# Mutations in a nanobody designed against cytochrome c

The target is cytochrome c from Bacteria candidate phyla.

Target sequence: MRGSGGRRAVTRRGAVAGRLLVLLVAALASDGAGADATAQSQIARGRALYVQYCFACHLPGSVGPELTREVLAGMGTARNLFNFIRTAMPQNAPGSLTDQEYWDILAHMLVEAGLLPAEMRPGPETADSIRLAP

Starting nanobody, numbered sequentially along its chain: QVQLQESGGGLVQAGGSLRLSCAASGNISSDYVMGWYRQAPGKERELVAGISNKGHTIYADSVKGRFTISRDNAKNTVYLQMNSLKPEDTAVYYCAVTDYYIRPGGSYKRYWGQGTQVTVSS

Co-folded model of the target and the binder:
């Protein structure tokens, strides 16, 4: 005869009302700021990653080439630039970042060089259409 | 304005060690690299080692495995431990801070120390 001691299920019914109020406030707060912040957020992440992983090699007088507008435009498309940095950079640990981190770095580099409007978000879907004008 | 103070240079025999220090003071943004450059007579100034504000390091190939760059975050001070020194390491060593300040027409601002002599005798 197996009589296990039952667990008293204590149900919480009162917590549901508080969740609805928080959701409404959060939705109103995010509408206008979210769209502008998304493009700027990618550039800001890219800047931080560039300083952390790229800048020491690529500043003038360092071990890597200076990443001028001319050098970057020579890649032709954002796809070509992504494929190169994704597979070859950082030179001491090639391919060590995530794909999104490489897109974020690419956004920073191209906006800084004046090759990309700051509101455009480079990524897999836009990569071939972003031409790096000579 | 940023001020850099190097110390720790001198004369040492080949195979010996030195430790350079560079203390930075003044207004530096949160986005910078500190590093060491060197210039031998008749040569261009070259990178020796760099360290980002987050601790990512790089080295010139000629010093990898012999030199170690580090930083004390609390003091804005960077160090270069130089081991197994060779006569070809003889140079003036310069500390640099490169502040990654992006604005139209420019991407960074670099500050140099006065330099400290390192002489490695045979």
């Amino acid at each position: 005869m197996r009589g296990s001691g039952g667990r008293r299920a204590v149900t919480r019914r009162g917590a549901v009302a508080g969740r609805l109020l928080v959701l409404l406030v959060a939705a109103l707060a995010s509408d206008g700021a979210g769209a502008d912040a998304t493009a700027q957020s990618q550039i800001a992440r890219g800047r931080a990653l560039y300083v952390q992983y790229c800048f020491a090699c690529h500043l003038p007088g360092s071990v890597g080439p200076e990443l001028t507008r001319e050098v970057l435009a020579g890649m032709g498309t954002a796809r070509n630039l992504f494929n190169f940095i994704r597979t070859a950079m950082p030179q001491n640990a090639p391919g060590s970042l995530t794909d999104q981190e490489y897109w974020d770095i690419l956004a920073h580099m191209l906006v800084e060089a004046g090759l990309l409007p700051a509101e455009m978000r480079p990524g897999p879907e836009t990569a071939d259409s972003i031409r790096l004008a000579p | 304005q940023v001020q850099l103070q190097e110390s720790g240079g001198g004369l040492v025999q080949a195979g010996g060690s030195l430790r350079l220090s560079c203390a930075a003071s003044g207004n530096i943004s949160s986005d910078y690299v500190m590093g060491w450059y060197r210039q031998a007579p008749g040569k261009e100034r070259e990178l020796v080692a760099g360290i980002s504000n987050k601790g990512h390091t790089i080295y010139a190939d000629s010093v990898k495995g012999r030199f170690t760059i580090s930083r004390d975050n609390a003091k804005n001070t960077v160090y270069l431990q130089m081991n197994s020194l060779k006569p070809e390491d003889t140079a003036v060593y310069y500390c640099a801070v490169t502040d990654y300040y992006i604005r139209p027409g420019g991407s960074y601002k670099r500050y140099w120390g006065q330099g400290t002599q390192v002489t490695v005798s045979s």

All structures and binding changes described here are computational predictions, not experimental observations.

1. Histidine 56 to asparagine and proline 104 to leucine are examined together, and the result is a predicted gain in binding over the starting design. In CDR2, His56 rests against the target's Gln52 and Tyr53, while the smaller Asn56 keeps only Tyr53. In CDR3, Leu104 reaches the target's Met109 where proline has no lasting contact, though the binder's Ile102 leaves the target's Arg47. The added hydrophobic contact may help, but the two effects cannot be separated. Both mutations carry forward into the reference, the best design so far.

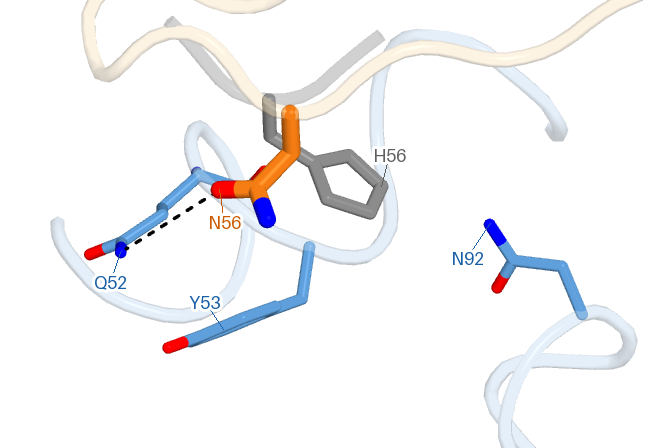
Histidine 56 to asparagine, with the old side chain gray, the new one orange, and the target's Gln52, Tyr53 and Asn92 blue. The close-ups each come from a single predicted structure, whose polar contacts are dashed; the text goes by what most predictions agree on, which may be fewer bonds.

2. With glycine 105 to serine and tyrosine 108 to histidine, predicted binding holds about level. Neither residue at 105 settles against the target. Tyr108 lies against the target's Phe55 and Pro60, and the smaller histidine ring retains only Phe55, which suggests that the Pro60 contact is dispensable here. The reference is unchanged.

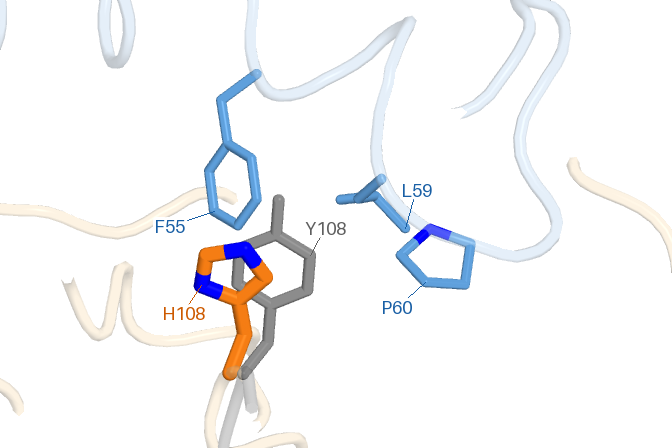
Tyrosine 108 to histidine, with the target's Phe55, Leu59 and Pro60.

3. The binder takes valine 33 to isoleucine and arginine 103 to tyrosine, and what follows is a large predicted impairment of binding. In the reference, Val33 of CDR1 sits against the target's Phe55 and Ala56, while Arg103 only grazes the target's Glu112. The variant cannot be placed reliably, so crowding at 33 and the loss of a helpful charge at 103 remain guesses. Neither mutation is kept.

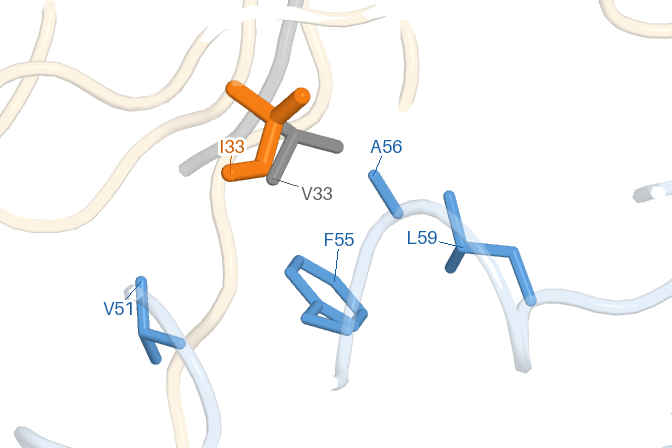
Valine 33 to isoleucine, with the target's Val51, Phe55, Ala56 and Leu59.

4. With isoleucine 58 to valine and tyrosine 100 to glutamate, affinity is estimated to be far below the reference's. Val58 keeps the contacts with the target's Ala56 and Cys57 and adds Val63. Tyr100 nestles among the target's Arg47, Tyr50, Val51, Phe55 and His108, hydrogen bonding to His108 and, through backbone, to Arg47. Glu100 retains only the Phe55 contact and the His108 bond, and the binder's Thr57 loses its backbone bond to the target's Asn92. A carboxylate probably substitutes poorly for a ring in this largely nonpolar site. The pair is dropped.

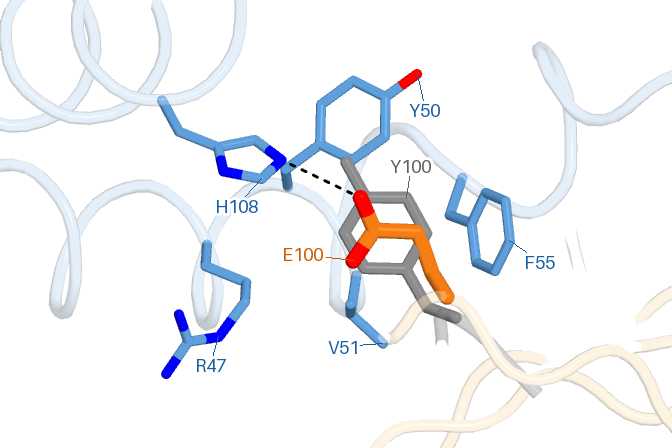
Tyrosine 100 to glutamate, with the target's Arg47, Tyr50, Val51, Phe55 and His108.

5. As modelled, serine 52 to glutamine with asparagine 56 to histidine is a large loss for binding. The binder's Ser52 touches the target's Gln52 and hydrogen bonds to its backbone, while Asn56 meets the target's Tyr53. No dependable arrangement emerges for the variant. Since the starting design accommodates His56, the longer side chain at 52 is the likelier cause, though it is not tested alone. The reference stands.

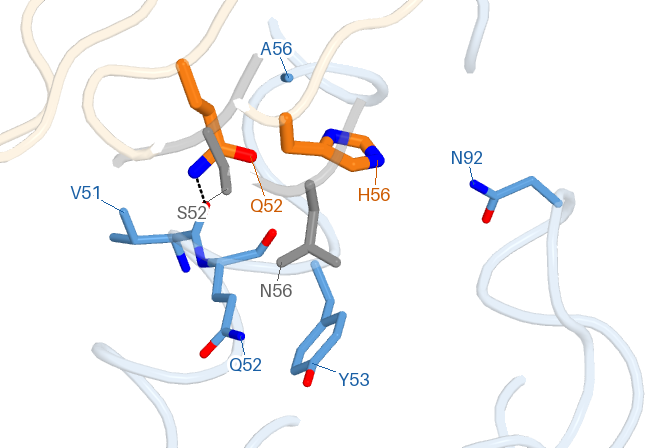
Serine 52 to glutamine and asparagine 56 to histidine, with the target's Val51, Gln52, Tyr53, Ala56 and Asn92.

6. Isoleucine 102 to lysine and arginine 110 to tryptophan are assessed for binding, and the computed result is a large loss. Ile102 brushes the target's Glu112, but Lys102 finds no stable partner despite its complementary charge. Trp110 trades arginine's hydrogen bond to the backbone of the target's Pro60 for contact with neighbouring Leu59, and the binder's Asn56 picks up the target's Gln52. These small shifts do not explain so large a drop. Both mutations are set aside.

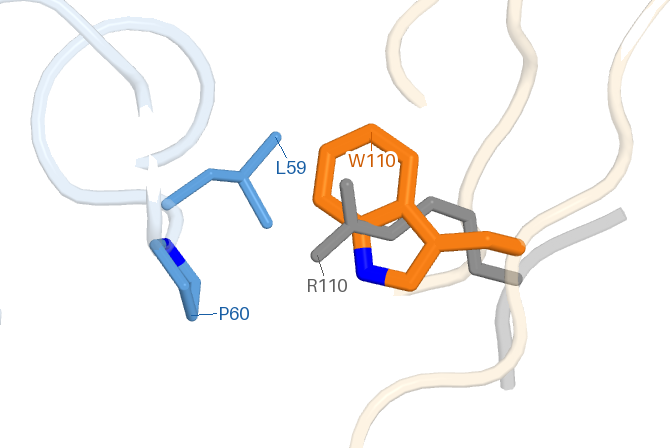
Arginine 110 to tryptophan, with the target's Leu59 and Pro60.

7. Predicted binding with tyrosine 32 to asparagine and arginine 110 to glutamate stays about the same. Either residue at 32 only skims the target's Val51. Glu110 gives up the hydrogen bond to the target's Pro60 and gains nothing in its place, so neither that bond nor the positive charge appears essential. The reference stays as it is.

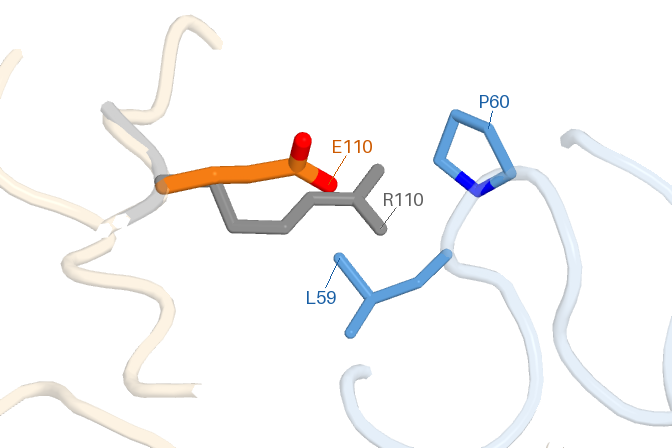
Arginine 110 to glutamate, with the target's Leu59 and Pro60.

8. CDR3 is changed by aspartate 99 to glutamate and isoleucine 102 to glycine, and a large predicted enhancement of binding follows. Position 99 remains at the fringe of the target's Phe55, and Gly102 lightly touches the target's Arg47 as well as Glu112. The new backbone hydrogen bonds lie further along, from the binder's Arg103 to the target's Glu112 and from the binder's Leu104 to the target's Tyr50. Meanwhile the binder's Tyr108 leaves Phe55. Glycine's flexibility may let the loop settle closer, although Glu99 could also contribute. This variant becomes the reference.

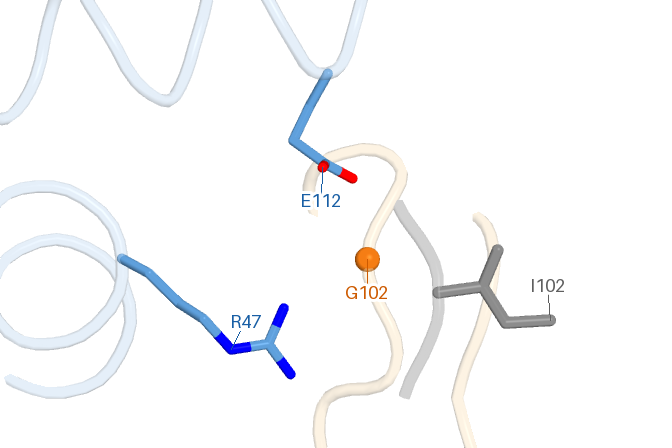
Isoleucine 102 to glycine, with the target's Arg47 and Glu112.

9. The variant with lysine 54 to histidine and arginine 110 to lysine has a predicted affinity far lower than the new reference's. His54 lies against the target's Gln52 as lysine does, and position 110 is only marginally in touch with the target's Leu59 and Pro60 either way. The contacts leave this result unexplained, and neither mutation carries forward.

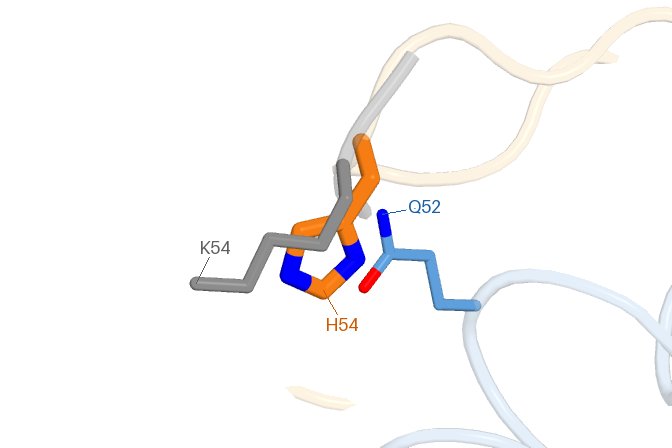
Lysine 54 to histidine, with the target's Gln52.

10. On the predictions, asparagine 56 to serine with tyrosine 101 to arginine is a loss for binding. In this reference, Asn56 rests on the target's Tyr53 and hydrogen bonds to its Asn92; serine instead bonds to the backbone of the target's Gln52. Arg101 loses tyrosine's faint contact with the target's Arg47, and the binder's Tyr100 loses its backbone bond to that residue. Serine's shorter reach or repulsion between the arginines could be responsible. The reference is retained.

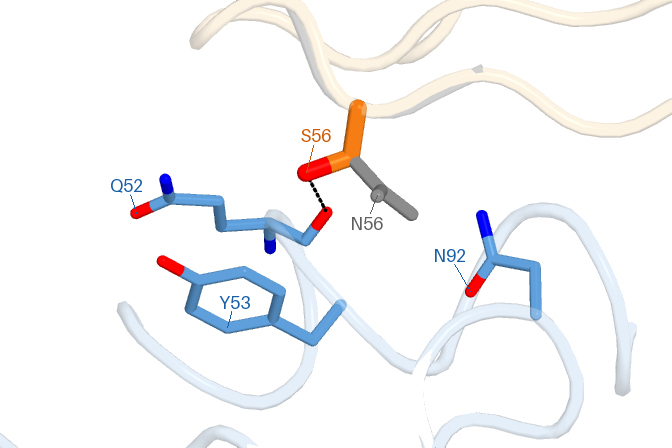
Asparagine 56 to serine, with the target's Gln52, Tyr53 and Asn92.

11. Tyrosine 32 to arginine and glutamate 99 to aspartate are examined next, and the result is a large predicted loss of binding. Their slight contacts, with the target's Val51 and Phe55 respectively, disappear. The binder's Tyr108 regains Phe55, but its Leu104 loses both the backbone bond to the target's Tyr50 and the packing against Tyr50 and Leu67. This partly undoes the changes of trial 8 and hints that Glu99 supports the loop's shape, though Arg32 may also disturb it. The pair is not kept.

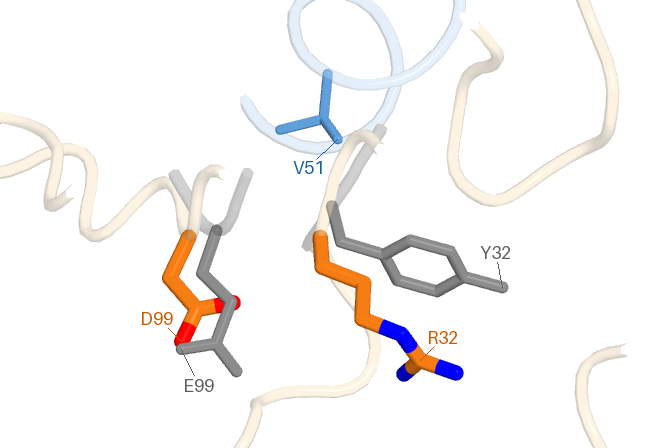
Glutamate 99 to aspartate and tyrosine 32 to arginine, with the target's Val51.

12. With tyrosine 100 to tryptophan and tyrosine 101 to aspartate, modelled binding worsens sharply. Trp100 keeps the target's Tyr50, Val51 and Phe55 and adds Leu59, but loses Arg47 and His108. Asp101 makes a backbone bond to Arg47, and the binder's Val33 and Leu47 gain the target's Leu59 and Val63, respectively. However, the binder's Asp31 loses its salt bridge to Arg47, and its Ser52 parts from the target's Gln52. The larger ring may shift the whole binder, or the added charge may contribute. The reference remains.

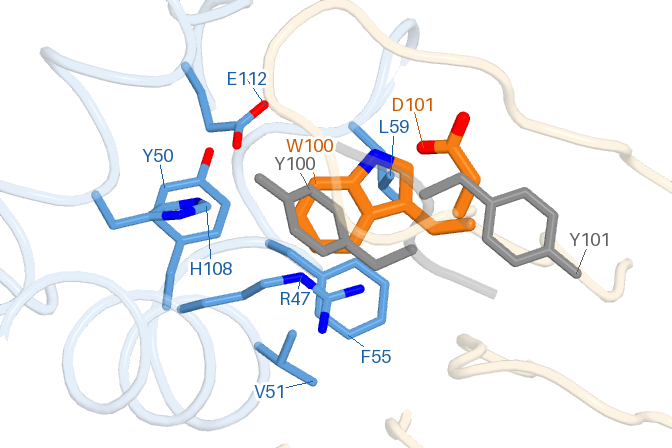
Tyrosine 100 to tryptophan and tyrosine 101 to aspartate, with target residues including Arg47, Tyr50, Phe55 and His108.

13. The binder receives tyrosine 100 to isoleucine and leucine 104 to serine, and predicted binding is severely impaired. In the reference, Leu104 lies against the target's Tyr50, Leu67, Met109 and Glu112. The variant's placement is too uncertain to read contacts from. Isoleucine lacks the ring and hydroxyl that appear to suit the site by the target's His108, and serine offers little hydrophobic surface, so both anchors may be weakened. Neither mutation is adopted.

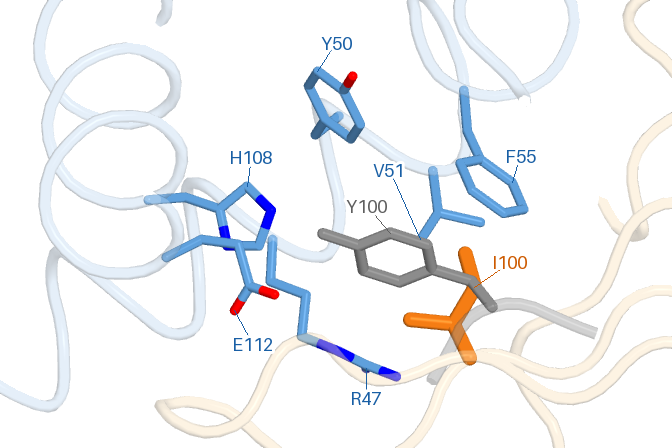
Tyrosine 100 to isoleucine, with the target's Arg47, Tyr50, Val51, Phe55, His108 and Glu112.

14. Affinity with serine 52 to aspartate and leucine 104 to phenylalanine is expected to be far lower than the reference's. Asp52 loses serine's hold on the target's Gln52, and the binder's Lys54, Asn56 and Thr57 lose contacts with the target's Gln52, Tyr53 and Asn92, respectively. Phe104 leaves leucine's site for the target's Val111 and Ala118, with a backbone bond to Glu112. The binder's Val33 gains the target's Leu59, and its Gly102 a backbone bond to the target's Arg47, apparently too little to offset the disruption in both loops. The pair is discarded.

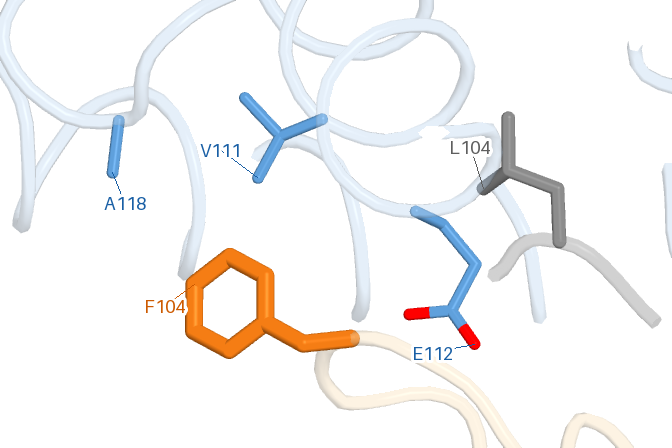
Leucine 104 to phenylalanine, with the old binder laid onto the new pose beside the target's Val111, Glu112 and Ala118.

15. As computed, aspartate 31 to tryptophan with valine 33 to phenylalanine is a large loss for binding. In the reference, Asp31 forms a salt bridge with the target's Arg47 and touches its Val51, while Val33 fits against the target's Phe55 and Ala56. The variant yields no trustworthy complex. Tryptophan cannot supply the salt bridge, and extra bulk at 33 may again be hard to accommodate. The reference is unchanged.

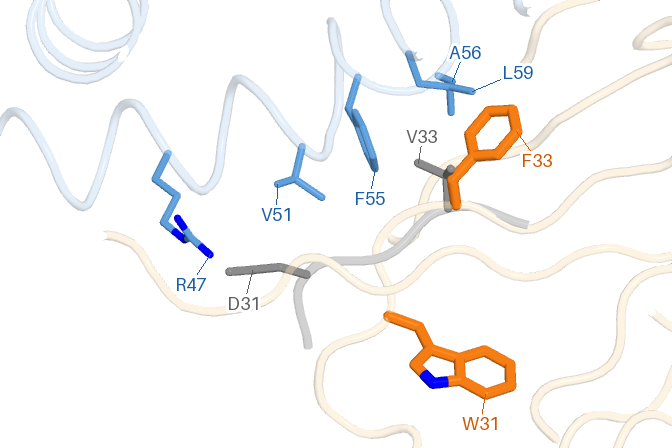
Valine 33 to phenylalanine and aspartate 31 to tryptophan, with the variant laid onto the earlier design's pose beside the target's Arg47, Val51, Phe55, Ala56 and Leu59.

The best design overall comes from trial 8 and carries histidine 56 to asparagine, aspartate 99 to glutamate, isoleucine 102 to glycine and proline 104 to leucine. It is predicted to bind far better than the start, with a confidently modelled interface.

Final sequence: QVQLQESGGGLVQAGGSLRLSCAASGNISSDYVMGWYRQAPGKERELVAGISNKGNTIYADSVKGRFTISRDNAKNTVYLQMNSLKPEDTAVYYCAVTEYYGRLGGSYKRYWGQGTQVTVSS

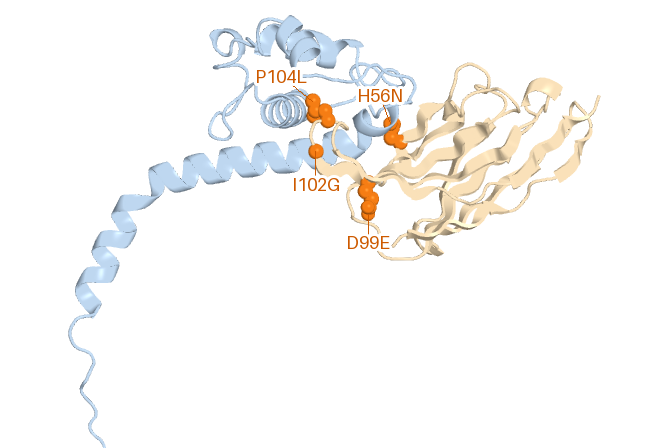
The whole final complex, with the target pale blue, the binder pale orange and the side chains that differ from the start as orange spheres.

The predictions favor a binder anchored through CDR3, with tyrosine at 100 among the target's Arg47, Tyr50, Val51, Phe55 and His108, and leucine at 104 against its Tyr50, Leu67 and Met109. The binder's Glu99 and Gly102 are favored together, probably because they position the loop for backbone hydrogen bonds. In CDR2, the preference is for small polar side chains, Ser52 and Asn56, facing the target's Gln52, Tyr53 and Asn92, with Lys54 retained and aliphatic Ile58 on the target's Ala56 and Cys57. In CDR1, it is for acidic Asp31 opposite the target's Arg47 and compact Val33 on its Phe55 and Ala56.

Binder positions 32, 105, 108 and 110 each tolerate a substitution, though other changes at 32 and 110 accompany large predicted losses. The predictions argue against replacing Tyr100, Leu104 or Ser52, enlarging Val33, or removing the charge of Asp31. Because every trial pairs two mutations, each of these single-position preferences remains an inference.